Mutations in a minibinder against an acyl-CoA thioesterase

The target is an acyl-CoA thioesterase: MATPDPTPDRHGGGRVAAVERRVEWHDTDAAGHQHHSAVLRWAEDAEAELLRRHGLSHLFGRTPRVRHEVDYRARLRFGERVLARLWVVRVGRASLQYAFTVHGEAGLAAEGRVVVAHAALDAPAATPWPDDVRSTLDAVAGVGGR

The starting binder, which serves as the first template, is: VERLRRQLAITERQIPATQAAIDRAFAADRRLGRQDPRIDRALDRGYAALYELFSRRRRLREAIARVERGEN

All structures here are computed, and each outcome comes from comparing predicted interfaces, with nothing measured.

The first variant, D40W+D44Q, is predicted to destabilize the complex. On the binder's second helix, Asp40 forms a salt bridge with target Arg90, while Asp44 hydrogen bonds to the target backbone from Arg93 to Ser95 and to the Ser95 side chain. A short carboxylate suits such a run of backbone, and glutamine may fit less well. However, the variant cannot be placed reliably on the target, and either mutation could be responsible.

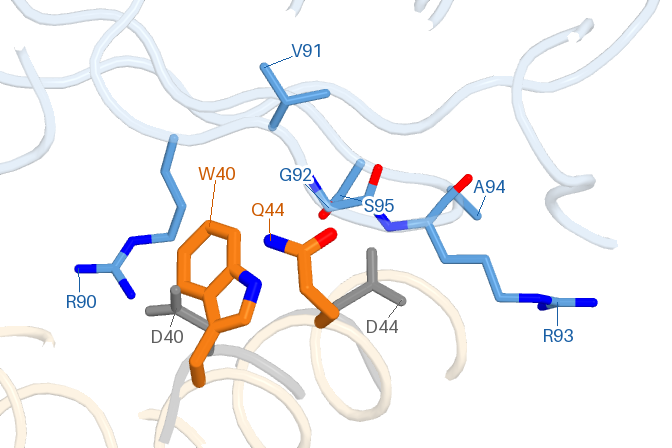
D40W+D44Q laid onto the template's pose, with old side chains gray, new ones orange and target residues Arg90 to Ser95 blue. Here and below, any dashes link polar atoms that lie close in one sampled model; the discussion ignores those that don't recur across predictions.

Y47R is predicted to destabilize the complex greatly. Binder Tyr47, midway along the second helix, lies against target Val66, Arg67, Ser95 and Val115. No dependable pose emerges for the mutant, but a flexible, positive side chain probably sits poorly between valines and beside another arginine.

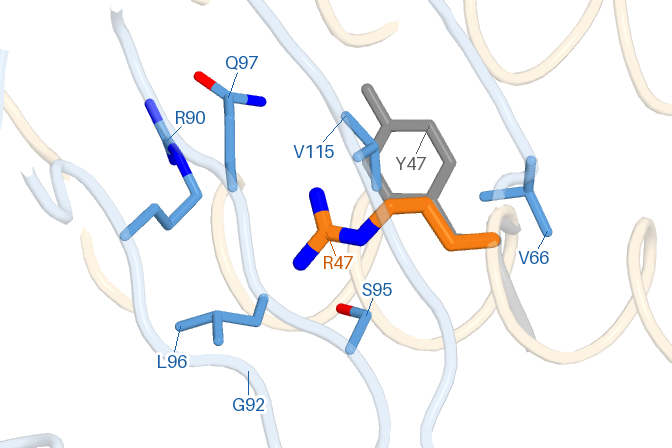
Y47R laid onto the template's pose, near target Val66, Ser95, Gln97 and Val115.

With A20Y+Y51F, the prediction is a less stable complex. Binder Ala20, on the first helix, has no regular partner, whereas Tyr51 nestles among target Pro64, Val66 and several alanines and hydrogen bonds to the Ala123 backbone. Phenylalanine keeps the ring but lacks the hydroxyl for that bond. This is a plausible cost, though the pose is uncertain and Tyr20 may contribute.

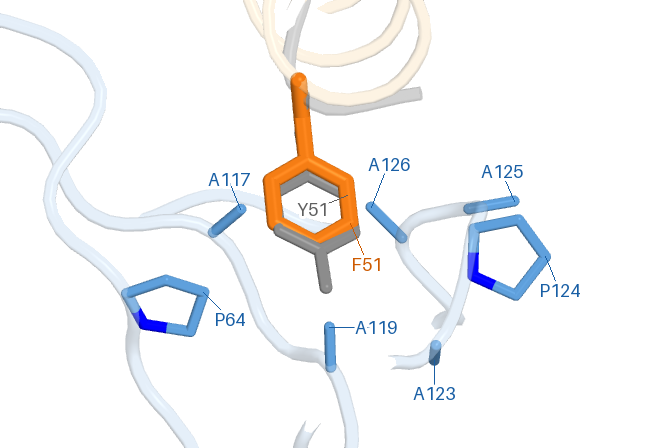
Y51F among target Pro64, Ala117, Ala119 and Ala123.

Q35T+D44N is also predicted to destabilize the complex. Gln35, in the binder's loop, only grazes target Val89 and Gly145. Asparagine keeps the size of binder Asp44 but removes its charge, so the target's Arg93 to Ser95 backbone may prefer a carboxylate. Without a reliable pose or a single mutant, that remains an inference.

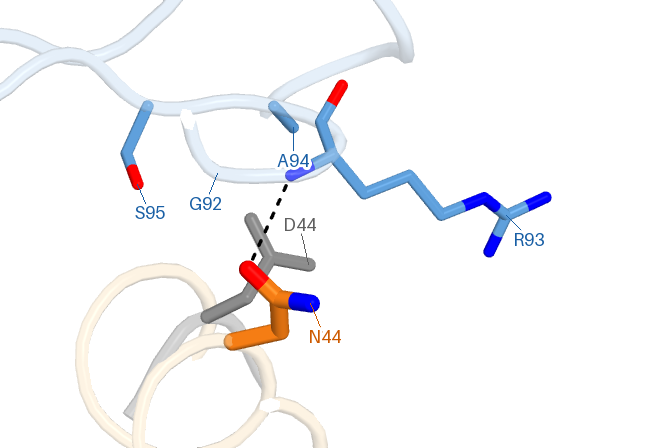
D44N beside target Gly92, Arg93, Ala94 and Ser95.

Combining D40Y+A48I destabilizes the predicted complex. Tyrosine cannot keep the salt bridge to target Arg90, and isoleucine adds branched bulk where binder Ala48, on the second helix, just reaches target Ala126. The variant's placement is unresolved, so the contacts cannot say which matters.

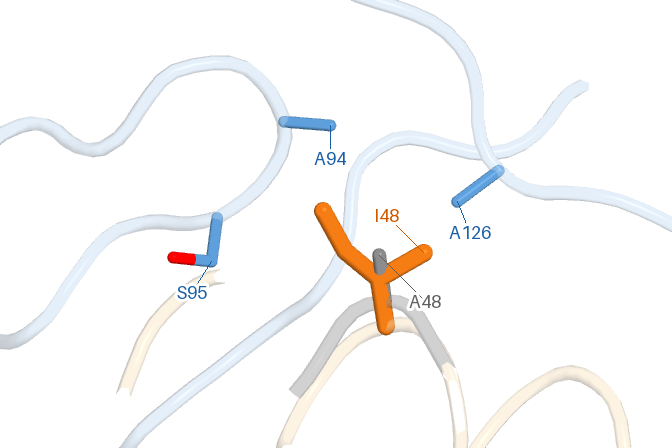
A48I near target Ala94, Ser95 and Ala126.

P16A+Y51F is predicted to destabilize the complex. Binder Pro16, in the first helix, makes no consistent contact, and again there is no trustworthy pose. Both variants carrying Phe51 have now lost ground, which suggests that the tyrosine's bond to target Ala123 matters, although neither tests it alone.

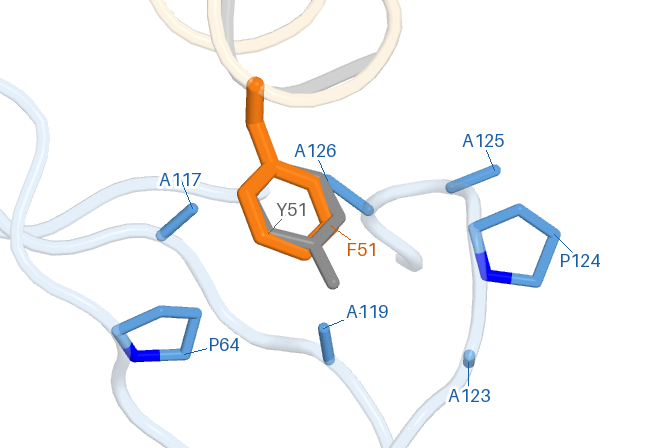
Y51F with target Pro64 and the Ala123 to Ala126 stretch.

For D40Y+L43W, a large destabilization is predicted. Binder Asp40 and Leu43, a helical turn apart, both rest against target Arg90. Putting bulky rings at both positions may crowd that arginine while removing a countercharge, but the model is too uncertain to show it.

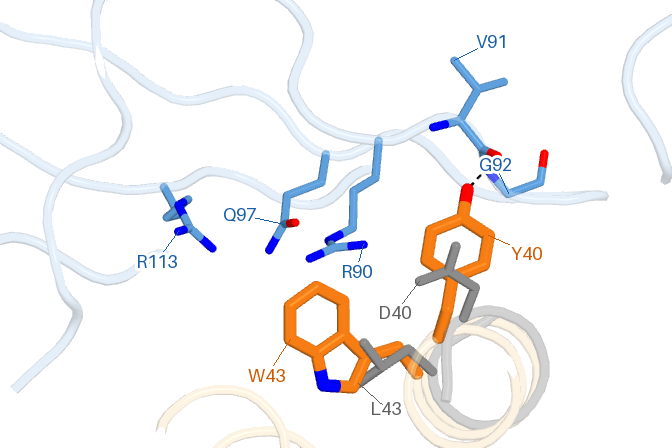
D40Y+L43W around target Arg90, Gln97 and Arg113.

F26W+R59P is predicted to destabilize the complex. Binder Phe26, on the first helix, brushes target Glu69, and binder Arg59, on the second, brushes target Pro124. Such light contacts explain little, and the variant has no settled pose. Proline may distort the helix, or tryptophan may be too large.

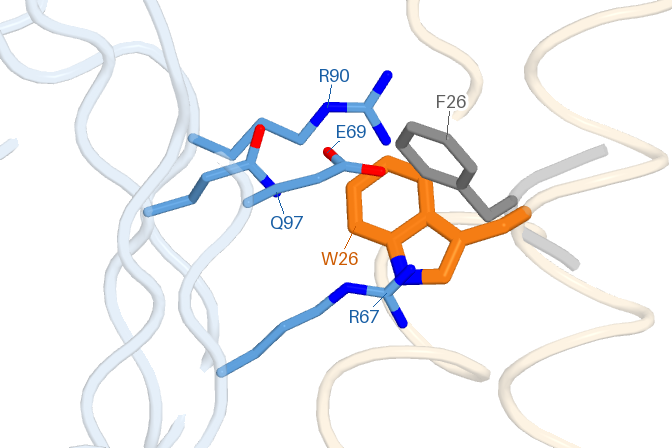
F26W near target Arg67, Glu69, Arg90 and Gln97.

I22V+L43F leaves predicted stability about the same, so the starting design remains the template. Binder Val22, like isoleucine, scarcely meets target Arg67, and Phe43 takes over leucine's packing against target Arg90. Binder Arg58 gains a salt bridge to target Asp122, while Asp44 loses its hydrogen bonds to target Ala94 and Ser95. These changes may offset each other.

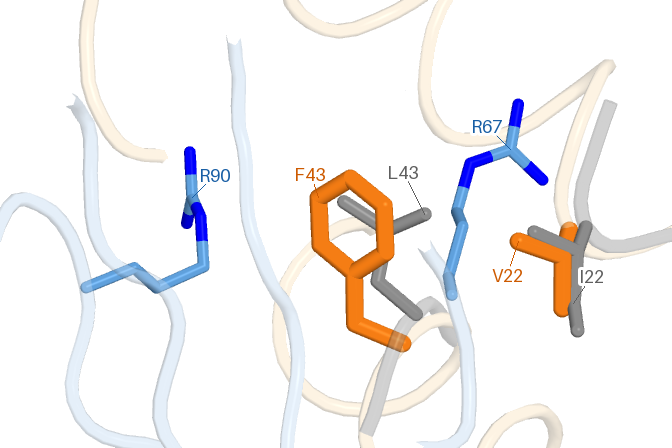
I22V+L43F with target Arg67 and Arg90.

Y47H is predicted to stabilize the complex greatly, and it becomes the template. Histidine keeps the packing against target Val66, Arg67 and Val115 but no longer lies against Ser95. Meanwhile binder Phe26 settles onto target Arg67 and Gln97. The smaller ring probably fits this patch of strands better and may let the first helix approach.

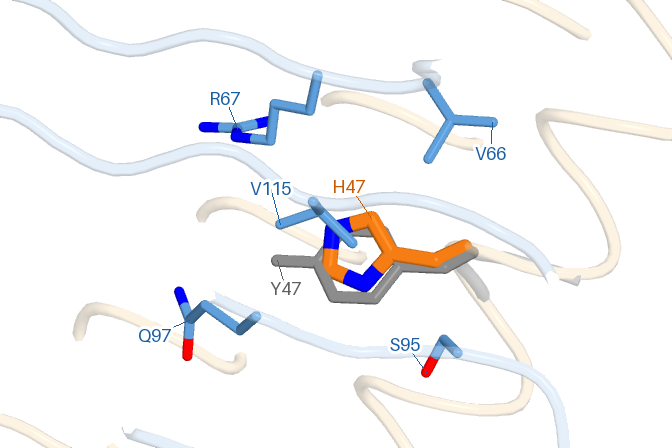
Y47H against target Val66, Arg67, Ser95, Gln97 and Val115.

Adding D29E+A48V stabilizes the predicted complex further, and both mutations are carried forward. Glu29, on the binder's first helix, preserves aspartate's salt bridge to target Arg90. Val48 packs against target Ala94 and Ala126, apparently filling space that alanine left open. Nearby, binder Leu50 meets target Val66, and Glu52 engages target Ala125 and the Ala126 backbone, although Phe26 slips off target Arg67. The added packing is an attractive explanation, but neither mutation is tested alone.

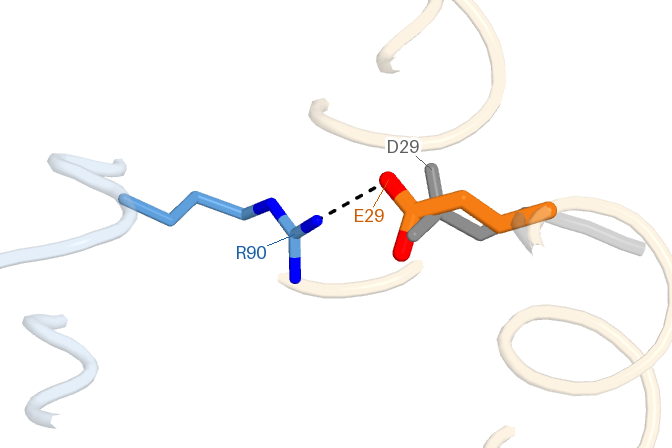
D29E beside target Arg90.

Q35P+F54R is predicted to stabilize the complex and gives the next template. Binder Gln35 by now hydrogen bonds to the backbone of target Val89, and proline gives that up, perhaps stiffening the loop in exchange. On the second helix, Phe54 hardly reaches target Val66, whereas arginine, a long hydrogen bond donor, engages its backbone. Binder Phe26 and His47 also pick up packing against target Arg67. The gain belongs to the pair.

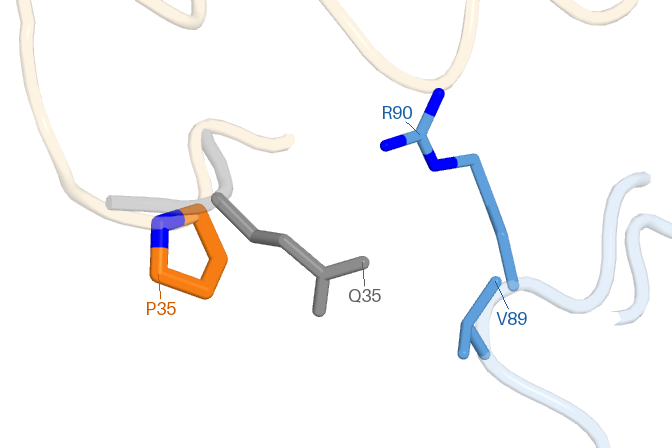
Q35P near target Val89 and Arg90.

V48L+Y51L is predicted to destabilize the complex severely. In the template, Val48 sits against target Ala94 and Ala126, and Tyr51 fits among target Pro64, Ala117, Ala119 and Ala125 while bonding to the Ala123 backbone. Leucine offers neither ring nor hydroxyl at 51 and may be too big at 48, though no reliable pose confirms either idea.

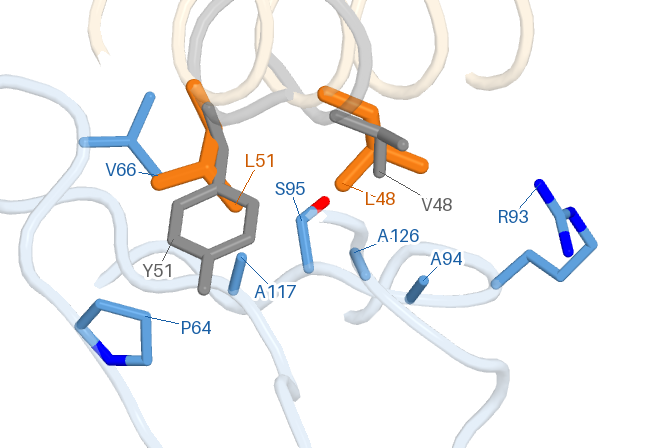
V48L+Y51L among target Pro64, Val66, Ala94, Ala117 and Ala126.

Predicted stability is essentially unchanged by D40W+S55M, and the template stays. Binder Trp40 still leans on target Arg90, but the salt bridges from positions 40 and 29 disappear. Further along the helix, Met55 reaches target Asp122, where serine only skimmed Ala123 and Pro124. Binder Arg58 gains a salt bridge to that aspartate as Arg59 loses its bond to the same residue's backbone. The charge pairs with target Arg90 thus seem replaceable, at least when other contacts are gained.

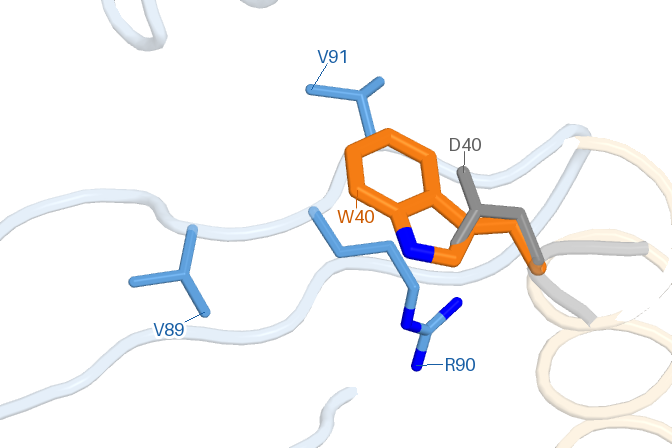
D40W beside target Val89, Arg90 and Val91.

I22D+R54V brings a large predicted destabilization. Binder Asp22 turns a marginal contact with target Arg67 into a salt bridge, and Phe26 and Glu29 gain contacts too. Yet valine cannot replace arginine's hydrogen bond to the target Val66 backbone, and binder His47 loses its packing against target Val66 and Arg67. Those losses appear to outweigh the gains along the first helix.

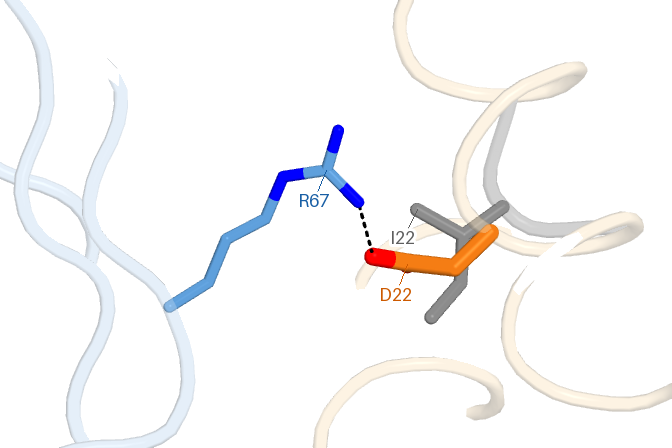
I22D next to target Arg67.

H47Q+R59N is predicted to destabilize the complex. Binder Gln47 holds on to target Val66 and Val115 but not Arg67, perhaps for want of a flat ring. The short Asn59 gives up arginine's contacts with target Pro124 and the Asp122 backbone, and binder Asp40 stops packing against target Arg90. Either mutation could account for the decline.

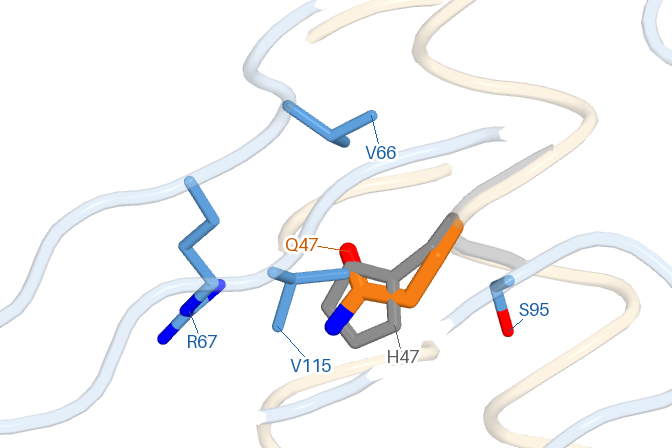
H47Q with target Val66, Arg67, Ser95 and Val115.

I22V+R54L is predicted to destabilize the complex greatly. Binder Val22 stays at the fringe of target Arg67, while Leu54 loses the bond to the target Val66 backbone and His47 again comes away from target Arg67. Since I22V was tolerated in an earlier pairing, and both variants that replace Arg54 fare badly, losing the arginine is the likelier cause.

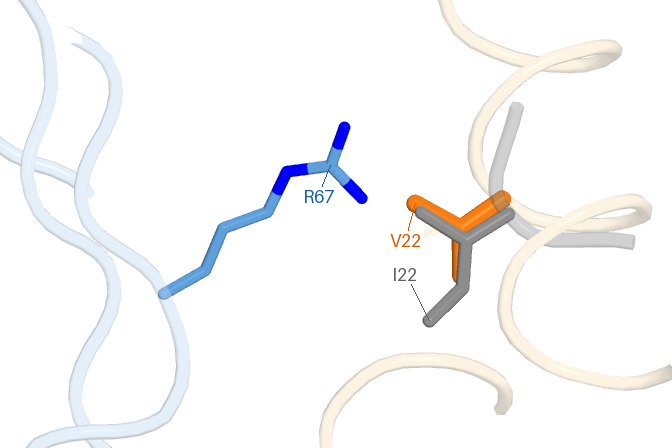
I22V next to target Arg67.

The best design carries D29E+Q35P+Y47H+A48V+F54R and is predicted to form a far more stable complex than the start, with a confidently modelled interface: VERLRRQLAITERQIPATQAAIDRAFAAERRLGRPDPRIDRALDRGHVALYELRSRRRRLREAIARVERGEN

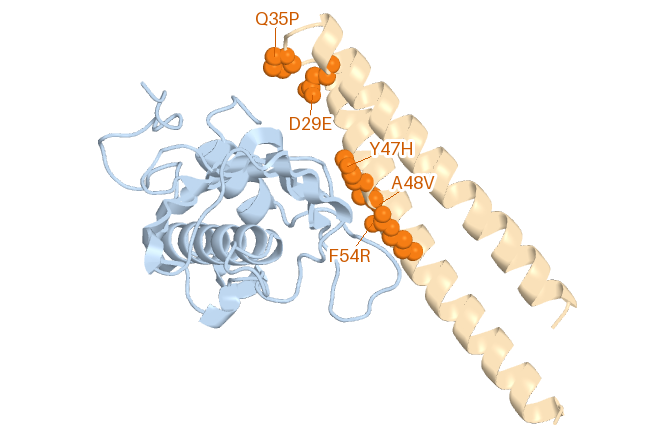
The whole final complex, with the target pale blue, the binder pale orange and side chains that differ from the start as orange spheres.

The predictions favor a binder whose second helix combines closely fitted packing with hydrogen bonds to the target's backbone. At position 47 they prefer histidine's compact ring against target Val66, Arg67 and Val115, the only gain traced to a single mutation. Around it they favor Asp44 at the target's Arg93 to Ser95 backbone, a modest hydrophobe such as Val48 between target Ala94 and Ala126, Tyr51 with its hydroxyl reaching target Ala123, and Arg54 at the target Val66 backbone. Binder Leu50, Glu52 and Arg59 extend this surface. On the flank, binder Asp23 and Phe26 meet target Arg67, while Glu29, Asp40 and Leu43 surround target Arg90, where there seems to be more latitude.

The predictions argue against arginine at binder position 47. On the weaker evidence of paired mutations, they also disfavor amides at 44, larger aliphatic side chains at 48, phenylalanine or leucine at 51, valine or leucine at 54, and bulky rings at 40 and 43 together.